Mutations in a nanobody against a Clostridium N-acetyltransferase

The target is [Ribosomal protein bS18]-alanine N-acetyltransferase from Clostridium: MNVHVSIMDENDIDDVLEISNLSFSSPWSRLSYEQELNNTLAKYFVAKIDNKVVGFIGTWIIVDESHITNVAVHPNYRKLGIGSKLIESMLSYCNEKNCTAYTLEVRESNKAAISVYEKHGFIIDGIRKEYYQDNKENALLMWLRIN

The starting nanobody, numbered sequentially along its chain, is: QVQLVESGGGLVQAGGSLRLSCAASGRFISLYTLGWYRQAPGKQRELVAAIDHAGIPDYGDFVKGRFTISRGNAKNTVYLQMNSLSVEDTAVYYCAATWSFSPDVTPASEGFWDYWGQGTQVTVSS

Here is the predicted structure of the unmutated complex.
């Protein structure tokens, strides 16, 4: 199984929307993703198997900080290390852009995602109480700082 | 540090219109989602409207097309145009802001919002 990560382009939007609708309780619109591709602060990556998008990650690079906007892997392709490959590619790109800090929010109950982020050096640094509308779950704020 | 200052509240007759403004300040404020909540006496805060960094609005169910949220060109001001006001719209209206990116939450959740203004009173007389 060959996973290839590349920068997202407009031809990927249909596949990204499918994954987003399967992954999030309040998925962004097509217009939101189209605008992210034209946002000079934003950088999005897709993971592909046989030219099919199976996952994506997005970030905003604001000065020296990367603010991760969303991460998702297609349900049928989870637990194959695709999330880690997406994170690694985003980190490599942003490090070359002199990013020294990375942040994200994750469901407190999402132990698998938290474990992946911790393996990449993210540390829990805060909490947003009752952040998720669907079940009133808290979000953990996680940070990775380099240097 | 984000600061939010509401203006435009006041007394208006039922059926009338009112326009609220919120001046938002802070580093990279143009990337924040801005919005309006309200709290009537004895009730919980509820979402009125939100507008994200891309200009995409979201409205509370009770709005039913009567209110319009918009964002100024510099993206540091948010407006709420309120038409066809009724006594039930009497409340303190709060400006709010957040740097949230999660597609798992909506503006209707109070936990979505990081910063809140002091509020402005809107009173609709019969």
């Amino acid at each position: 199984m060959n996973v290839h990560v590349s920068i997202m382009d407009e031809n990927d939007i249909d596949d990204v929307l499918e994954i987003s609708n399967l992954s999030f309780s309040s998925p962004w619109s097509r217009l939101s993703y189209e605008q992210e591709l034209n946002n000079t602060l934003a950088k999005y990556f897709v993971a592909k198997i046989d030219n099919k998008v199976v996952g994506f990650i997005g970030t905003w690079i604001i000065v020296d900080e990367s603010h991760i906007t969303n991460v998702a892997v297609h349900p049928n392709y989870r637990k194959l290390g695709i999330g880690s490959k997406l994170i690694e590619s985003m980190l490599s790109y942003c490090n070359e852009k002199n990013c020294t800090a990375y942040t994200l929010e994750v469901r407190e109950s999402n132990k698998a995602a938290i474990s992946v982020y911790e393996k990449h050096g993210f540390i829990i640094d805060g909490i947003r109480k009752e952040y998720y509308q669907d079940n009133k779950e808290n979000a953990l704020l996680m940070w990775l700082r380099i240097n | 540090q984000v600061q939010l200052v509401e203006s435009g509240g006041g007394l208006v007759q039922a059926g009338g219109s009112l326009r609220l403004s919120c001046a938002a300040s802070g580093r990279f404020i143009s990337l924040y989602t801005l919005g309006w909540y309200r709290q009537a006496p004895g009730k919980q805060r509820e979402l009125v409207a939100a507008i994200d960094h891309a200009g995409i609005p979201d409205y509370g169910d009770f709005v039913k097309g009567r209110f319009t949220i918009s964002r100024g060109n510099a993206k540091n001001t948010v407006y709420l145009q309120m038409n066809s006001l009724s006594v039930e719209d009497t409340a303190v209206y709060y400006c709010a802001a957040t740097w949230s990116f999660s597609p798992d939450v909506t503006p209707a959740s109070e936990g979505f919002w990081d910063y809140w203004g002091q509020g402005t009173q809107v009173t609709v007389s019969s």

All structures and outcomes here are computed from models of the binding interface, and none is measured.

The first mutant carries V105->L in the binder's CDR3, and predicted affinity falls relative to the starting design. Valine packs against target Y131 and Y132, whereas with leucine the complex cannot be modelled reliably. The longer side chain may fit poorly beside these rings.

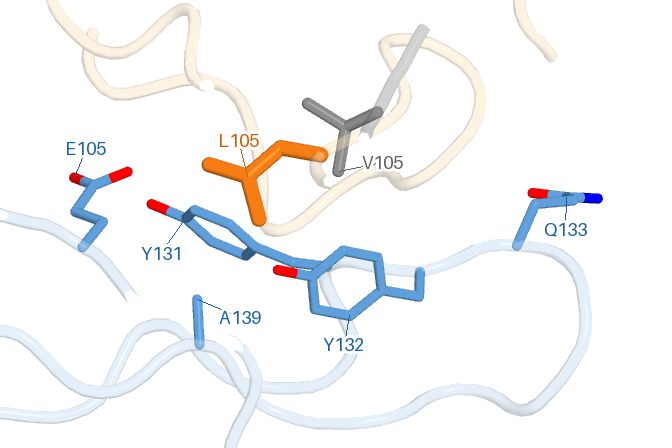
V105->L near target Y131, Y132 and Q133, with the old side chain in gray, the new one in orange and target residues in blue. Dashes in these pictures mark polar contacts in a single prediction; the description keeps to bonds found in a majority of the models.

F112->S, also in CDR3, leaves predicted affinity about the same and is not kept. Phenylalanine only grazes target Y131, while serine packs against it and makes a backbone hydrogen bond to target R128. Gains elsewhere, such as binder F28 against target L41, may be offset by losses, including the backbone hydrogen bond between binder P103 and target S26.

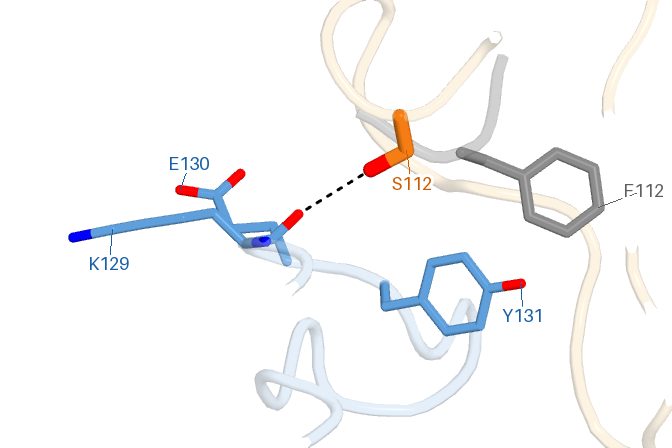
F112->S near target K129, E130 and Y131, with the old binder laid onto the new pose.

The CDR3 mutation P103->F is disfavored by the calculation. Proline sits against target F24, W28 and N70, and its backbone bonds to that of target S26. The mutant has no dependable pose, so it is only an inference that phenylalanine is too bulky or that the loop needs proline's rigidity.

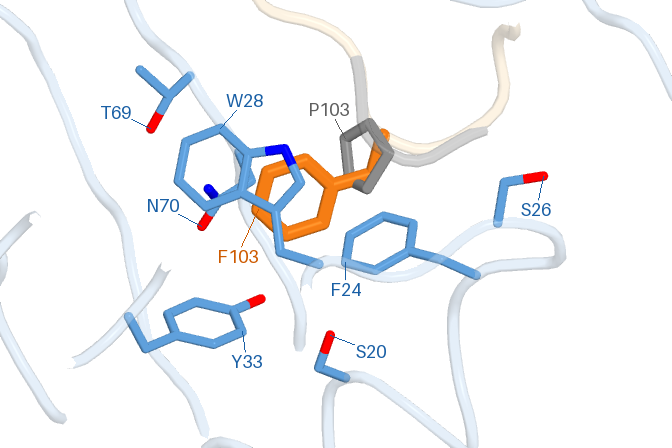
P103->F among target F24, S26, W28 and N70.

With S102->D at the neighboring binder position, predicted affinity falls sharply. Serine packs against target Y131, but the aspartate mutant cannot be placed with confidence. A larger, negatively charged side chain may be hard to accommodate near target E105, which is also acidic.

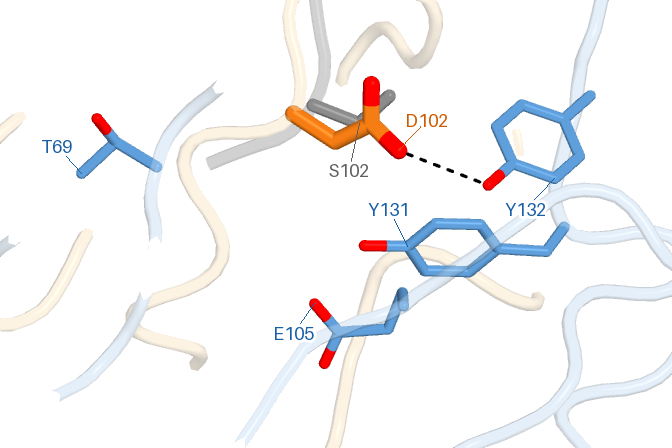
S102->D near target T69, E105, Y131 and Y132.

T106->Y in CDR3 is neither favored nor disfavored, and threonine stays. It lies at the edge of contact with target S26 and Q133, and tyrosine packs against Q133. Hydrogen bonds to target S25 and S26 rearrange, and binder S102 leaves target Y131, so the added ring appears to bring no net benefit.

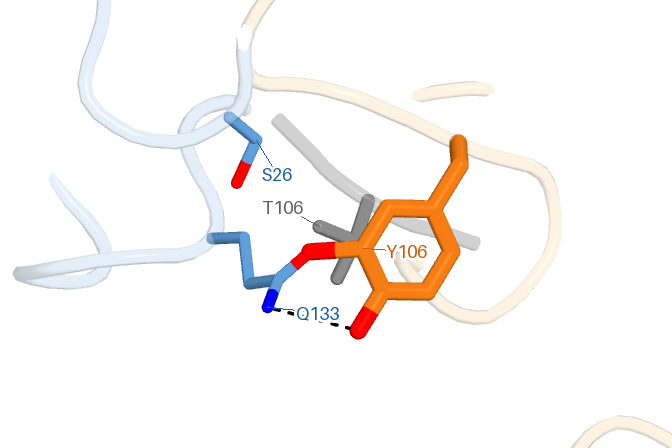
T106->Y beside target S26 and Q133.

The modelled interface deteriorates with V105->M, leaving the starting sequence as the best design so far. Valine's packing against target Y131 and Y132 gives way to an uncertain pose. As with leucine, a longer hydrophobic side chain seems a poor substitute for a compact, branched one.

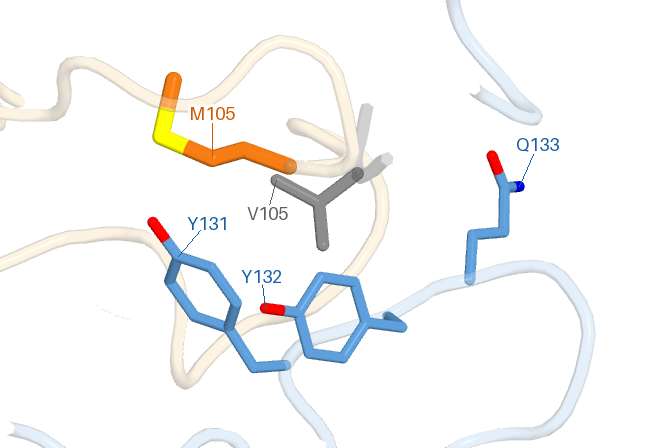
V105->M beside target Y131, Y132 and Q133.

The next mutant combines A54->F in CDR2 with S102->G in CDR3, and predicted affinity rises greatly. Alanine hardly reaches target Q35, whereas phenylalanine lies against target W28 and the helix residues S32, Q35 and E36. Glycine gives up serine's packing against target Y131 and only brushes target W28 and T69. Binder F101 gains contact with target W28 and binder S100 bonds to target R128, although some backbone hydrogen bonds are lost. The new ring plausibly covers unused surface, and glycine may ease the fit of the loop, but their contributions cannot be separated. Both are carried forward.

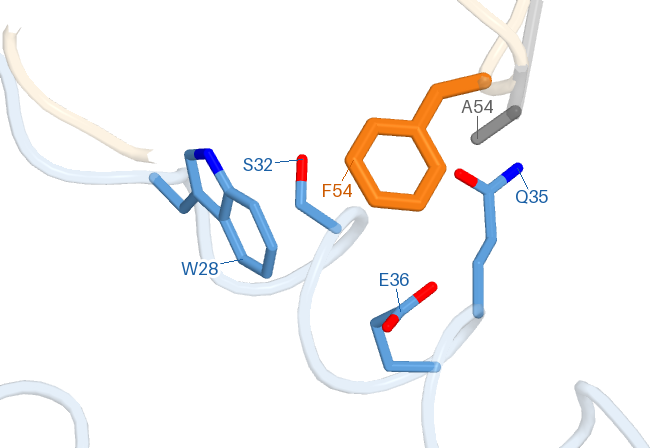
A54->F with target W28, S32, Q35 and E36.

When V105->M is made in this new background, predicted affinity falls again. Methionine makes only marginal contact with target Y131, where valine packs against both Y131 and Y132. Binder F112 gains a backbone hydrogen bond to target R128, but binder S100 loses its bond to that arginine, and binder D104 loses its backbone bond to target Q133. The flexible side chain apparently does not settle against the tyrosines, and valine stays.

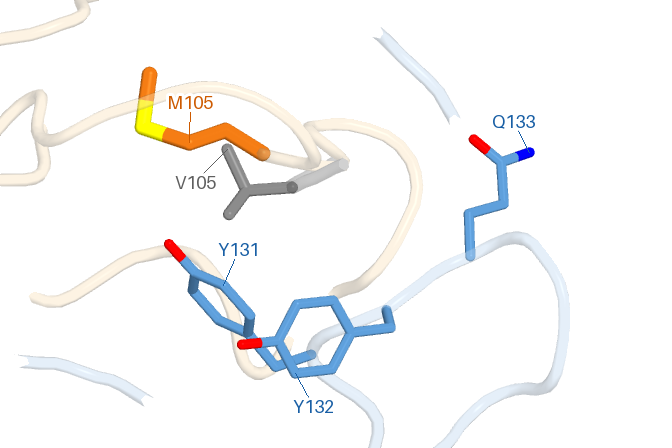
V105->M near target Y131, Y132 and Q133.

With T106->N, the modelled interface improves, and this mutant becomes the best design so far. Asparagine keeps threonine's backbone hydrogen bond with target Y131 and its packing against Q133. It adds a hydrogen bond to the backbone of target E130 and packs against Y131 and Y132. Its amide seems well suited to the exposed backbone of this target loop, even though binder D104 and V105 lose their packing against target Y132.

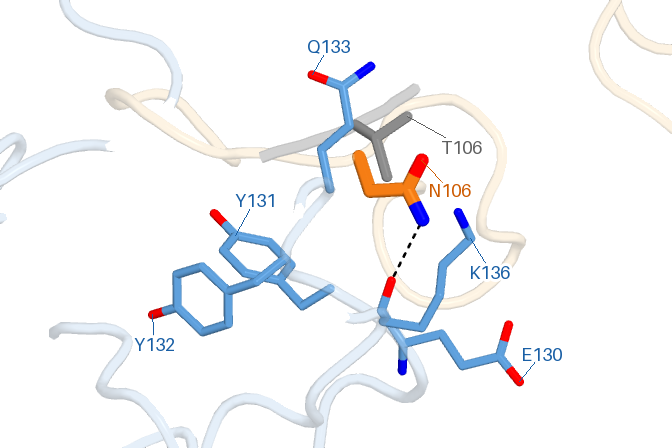
T106->N alongside target E130, Y131, Y132 and Q133.

P103->I is strongly disfavored by the calculation. Isoleucine packs against target F24, W28 and N70 just as proline does, so its own contacts do not explain the result. Nearby, binder F101 loses target W28, and the hydrogen bond from binder S100 moves from target R128 to Y131. Proline may matter for the shape it gives CDR3 as well as for what it touches.

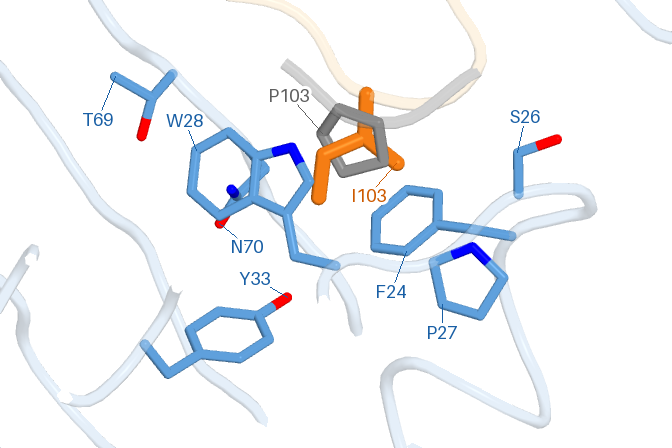
P103->I among target F24, W28, T69 and N70.

For the pair F54->L and P103->S, predicted affinity falls steeply. Leucine retains target S32 and Q35 but loses W28 and E36, which the aromatic ring reaches. Serine retains target F24 and makes a backbone hydrogen bond to N70, but lacks proline's packing against W28 and N70. Binder F101 also leaves target W28. Uncovering this tryptophan is a plausible cost, though neither mutation is tested alone.

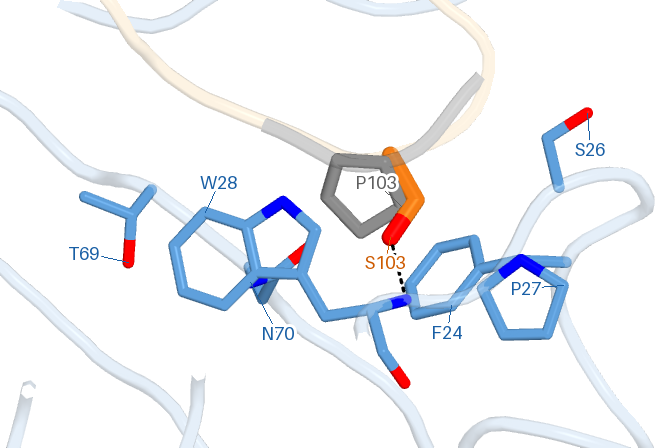
P103->S near target F24, W28 and N70.

W99->N in CDR3 is favored by the calculation and is carried forward. Tryptophan packs against target I62, while asparagine only skims target W60, I62 and H67. Binder L31 now packs against target I62, and binder S100 trades its bond to target R128 and its packing against Y131 for a hydrogen bond to Y131. Removing the bulky ring may let its neighbors settle, although the contacts give no clear explanation.

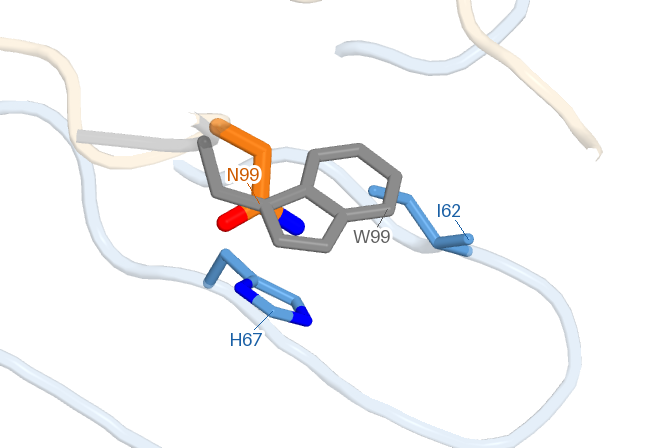
W99->N beside target I62 and H67.

Combining L31->G in CDR1 with N106->S makes the modelled interface deteriorate severely. Leucine covers a hydrophobic patch of target L41, W60 and I62, and glycine leaves just a faint contact with W60. Serine still packs against target Q133, but loses asparagine's hydrogen bonds to the backbone of E130 and Y131 and its packing against Y132. Either mutation, or both, could account for the decline.

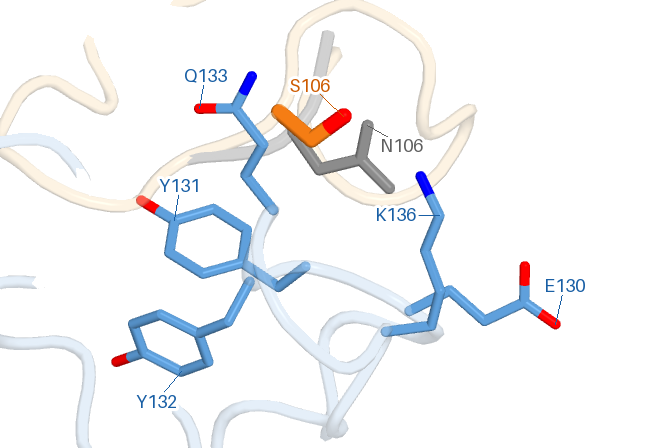
N106->S alongside target E130, Y131, Y132 and Q133.

Pairing H53->N in CDR2 with N106->S also causes a large fall in predicted affinity. Histidine forms a hydrogen bond with target E36 and packs against W60, whereas the smaller asparagine loses the bond and scarcely meets W60. Here serine keeps the backbone bond with target Y131 and adds a hydrogen bond to K136, but again loses E130 and Y132. Both mutants containing N106->S also lose the bond from binder F112 to target R128. This casts suspicion on serine without isolating its effect, and neither mutant is kept.

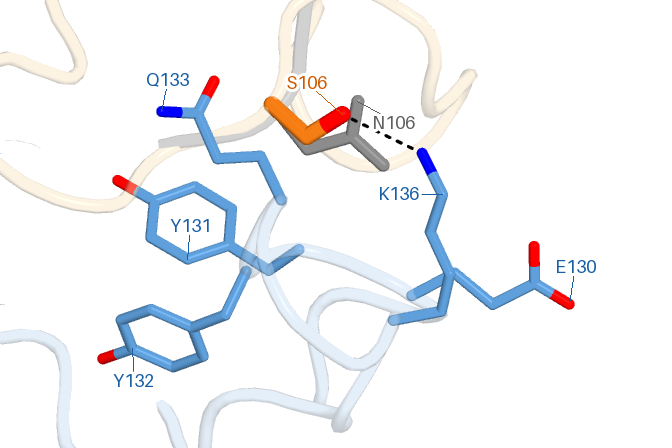
N106->S near target E130, Y131, Q133 and K136.

With F101->A in CDR3, predicted affinity rises, and the mutation is kept. Phenylalanine packs against target W28 and W60, while alanine touches only W60, and binder D104 loses a hydrogen bond to target S25. These losses do not explain the improvement. One possibility is that the ring is crowded between the tryptophans and a methyl group fits with less strain.

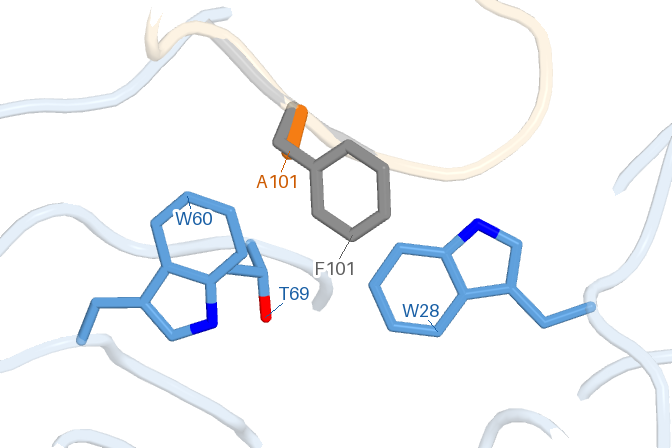
F101->A with target W28, W60 and T69.

The best design overall carries A54->F, W99->N, F101->A, S102->G and T106->N. Its interface is modelled with confidence, and its predicted affinity is far above that of the start. Its sequence is: QVQLVESGGGLVQAGGSLRLSCAASGRFISLYTLGWYRQAPGKQRELVAAIDHFGIPDYGDFVKGRFTISRGNAKNTVYLQMNSLSVEDTAVYYCAATNSAGPDVNPASEGFWDYWGQGTQVTVSS

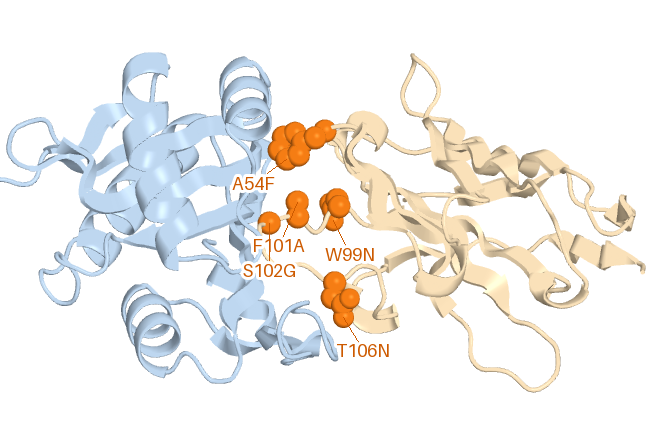
The whole final complex, with the target in pale blue, the binder in pale orange and the side chains that differ from the start as orange spheres.

Against this target, the predictions favor hydrophobic side chains in CDR1, where binder F28 and L31 together cover target L41, W60, I62 and V63. In CDR2 they favor H53, which bonds to target E36 and packs against W60, and an aromatic F54 that spans target W28 and the adjacent helix. The evidence for binder positions 31, 53 and 54 comes from double mutants, and that for F28 from contacts alone.

In CDR3, the predictions favor a rigid P103 against target F24, W28 and N70, a compact V105 against target Y131, and a polar N106 that bonds to the backbone of target E130 and Y131. The acidic binder residues D104 and D114 form salt bridges with target R107 and R128, respectively, although neither is varied. Smaller residues are preferred in the stretch before the proline: asparagine at 99, alanine at 101 and, tested only alongside F54, glycine at 102.

The calculations disfavor aspartate at binder position 102, replacement of P103, longer side chains at 105, and the combinations that shrink L31, H53, F54 or N106. A large ring brings no predicted gain at 106 or 112 and is a predicted liability at 99 and 101, so added contact alone is a poor guide to a better design.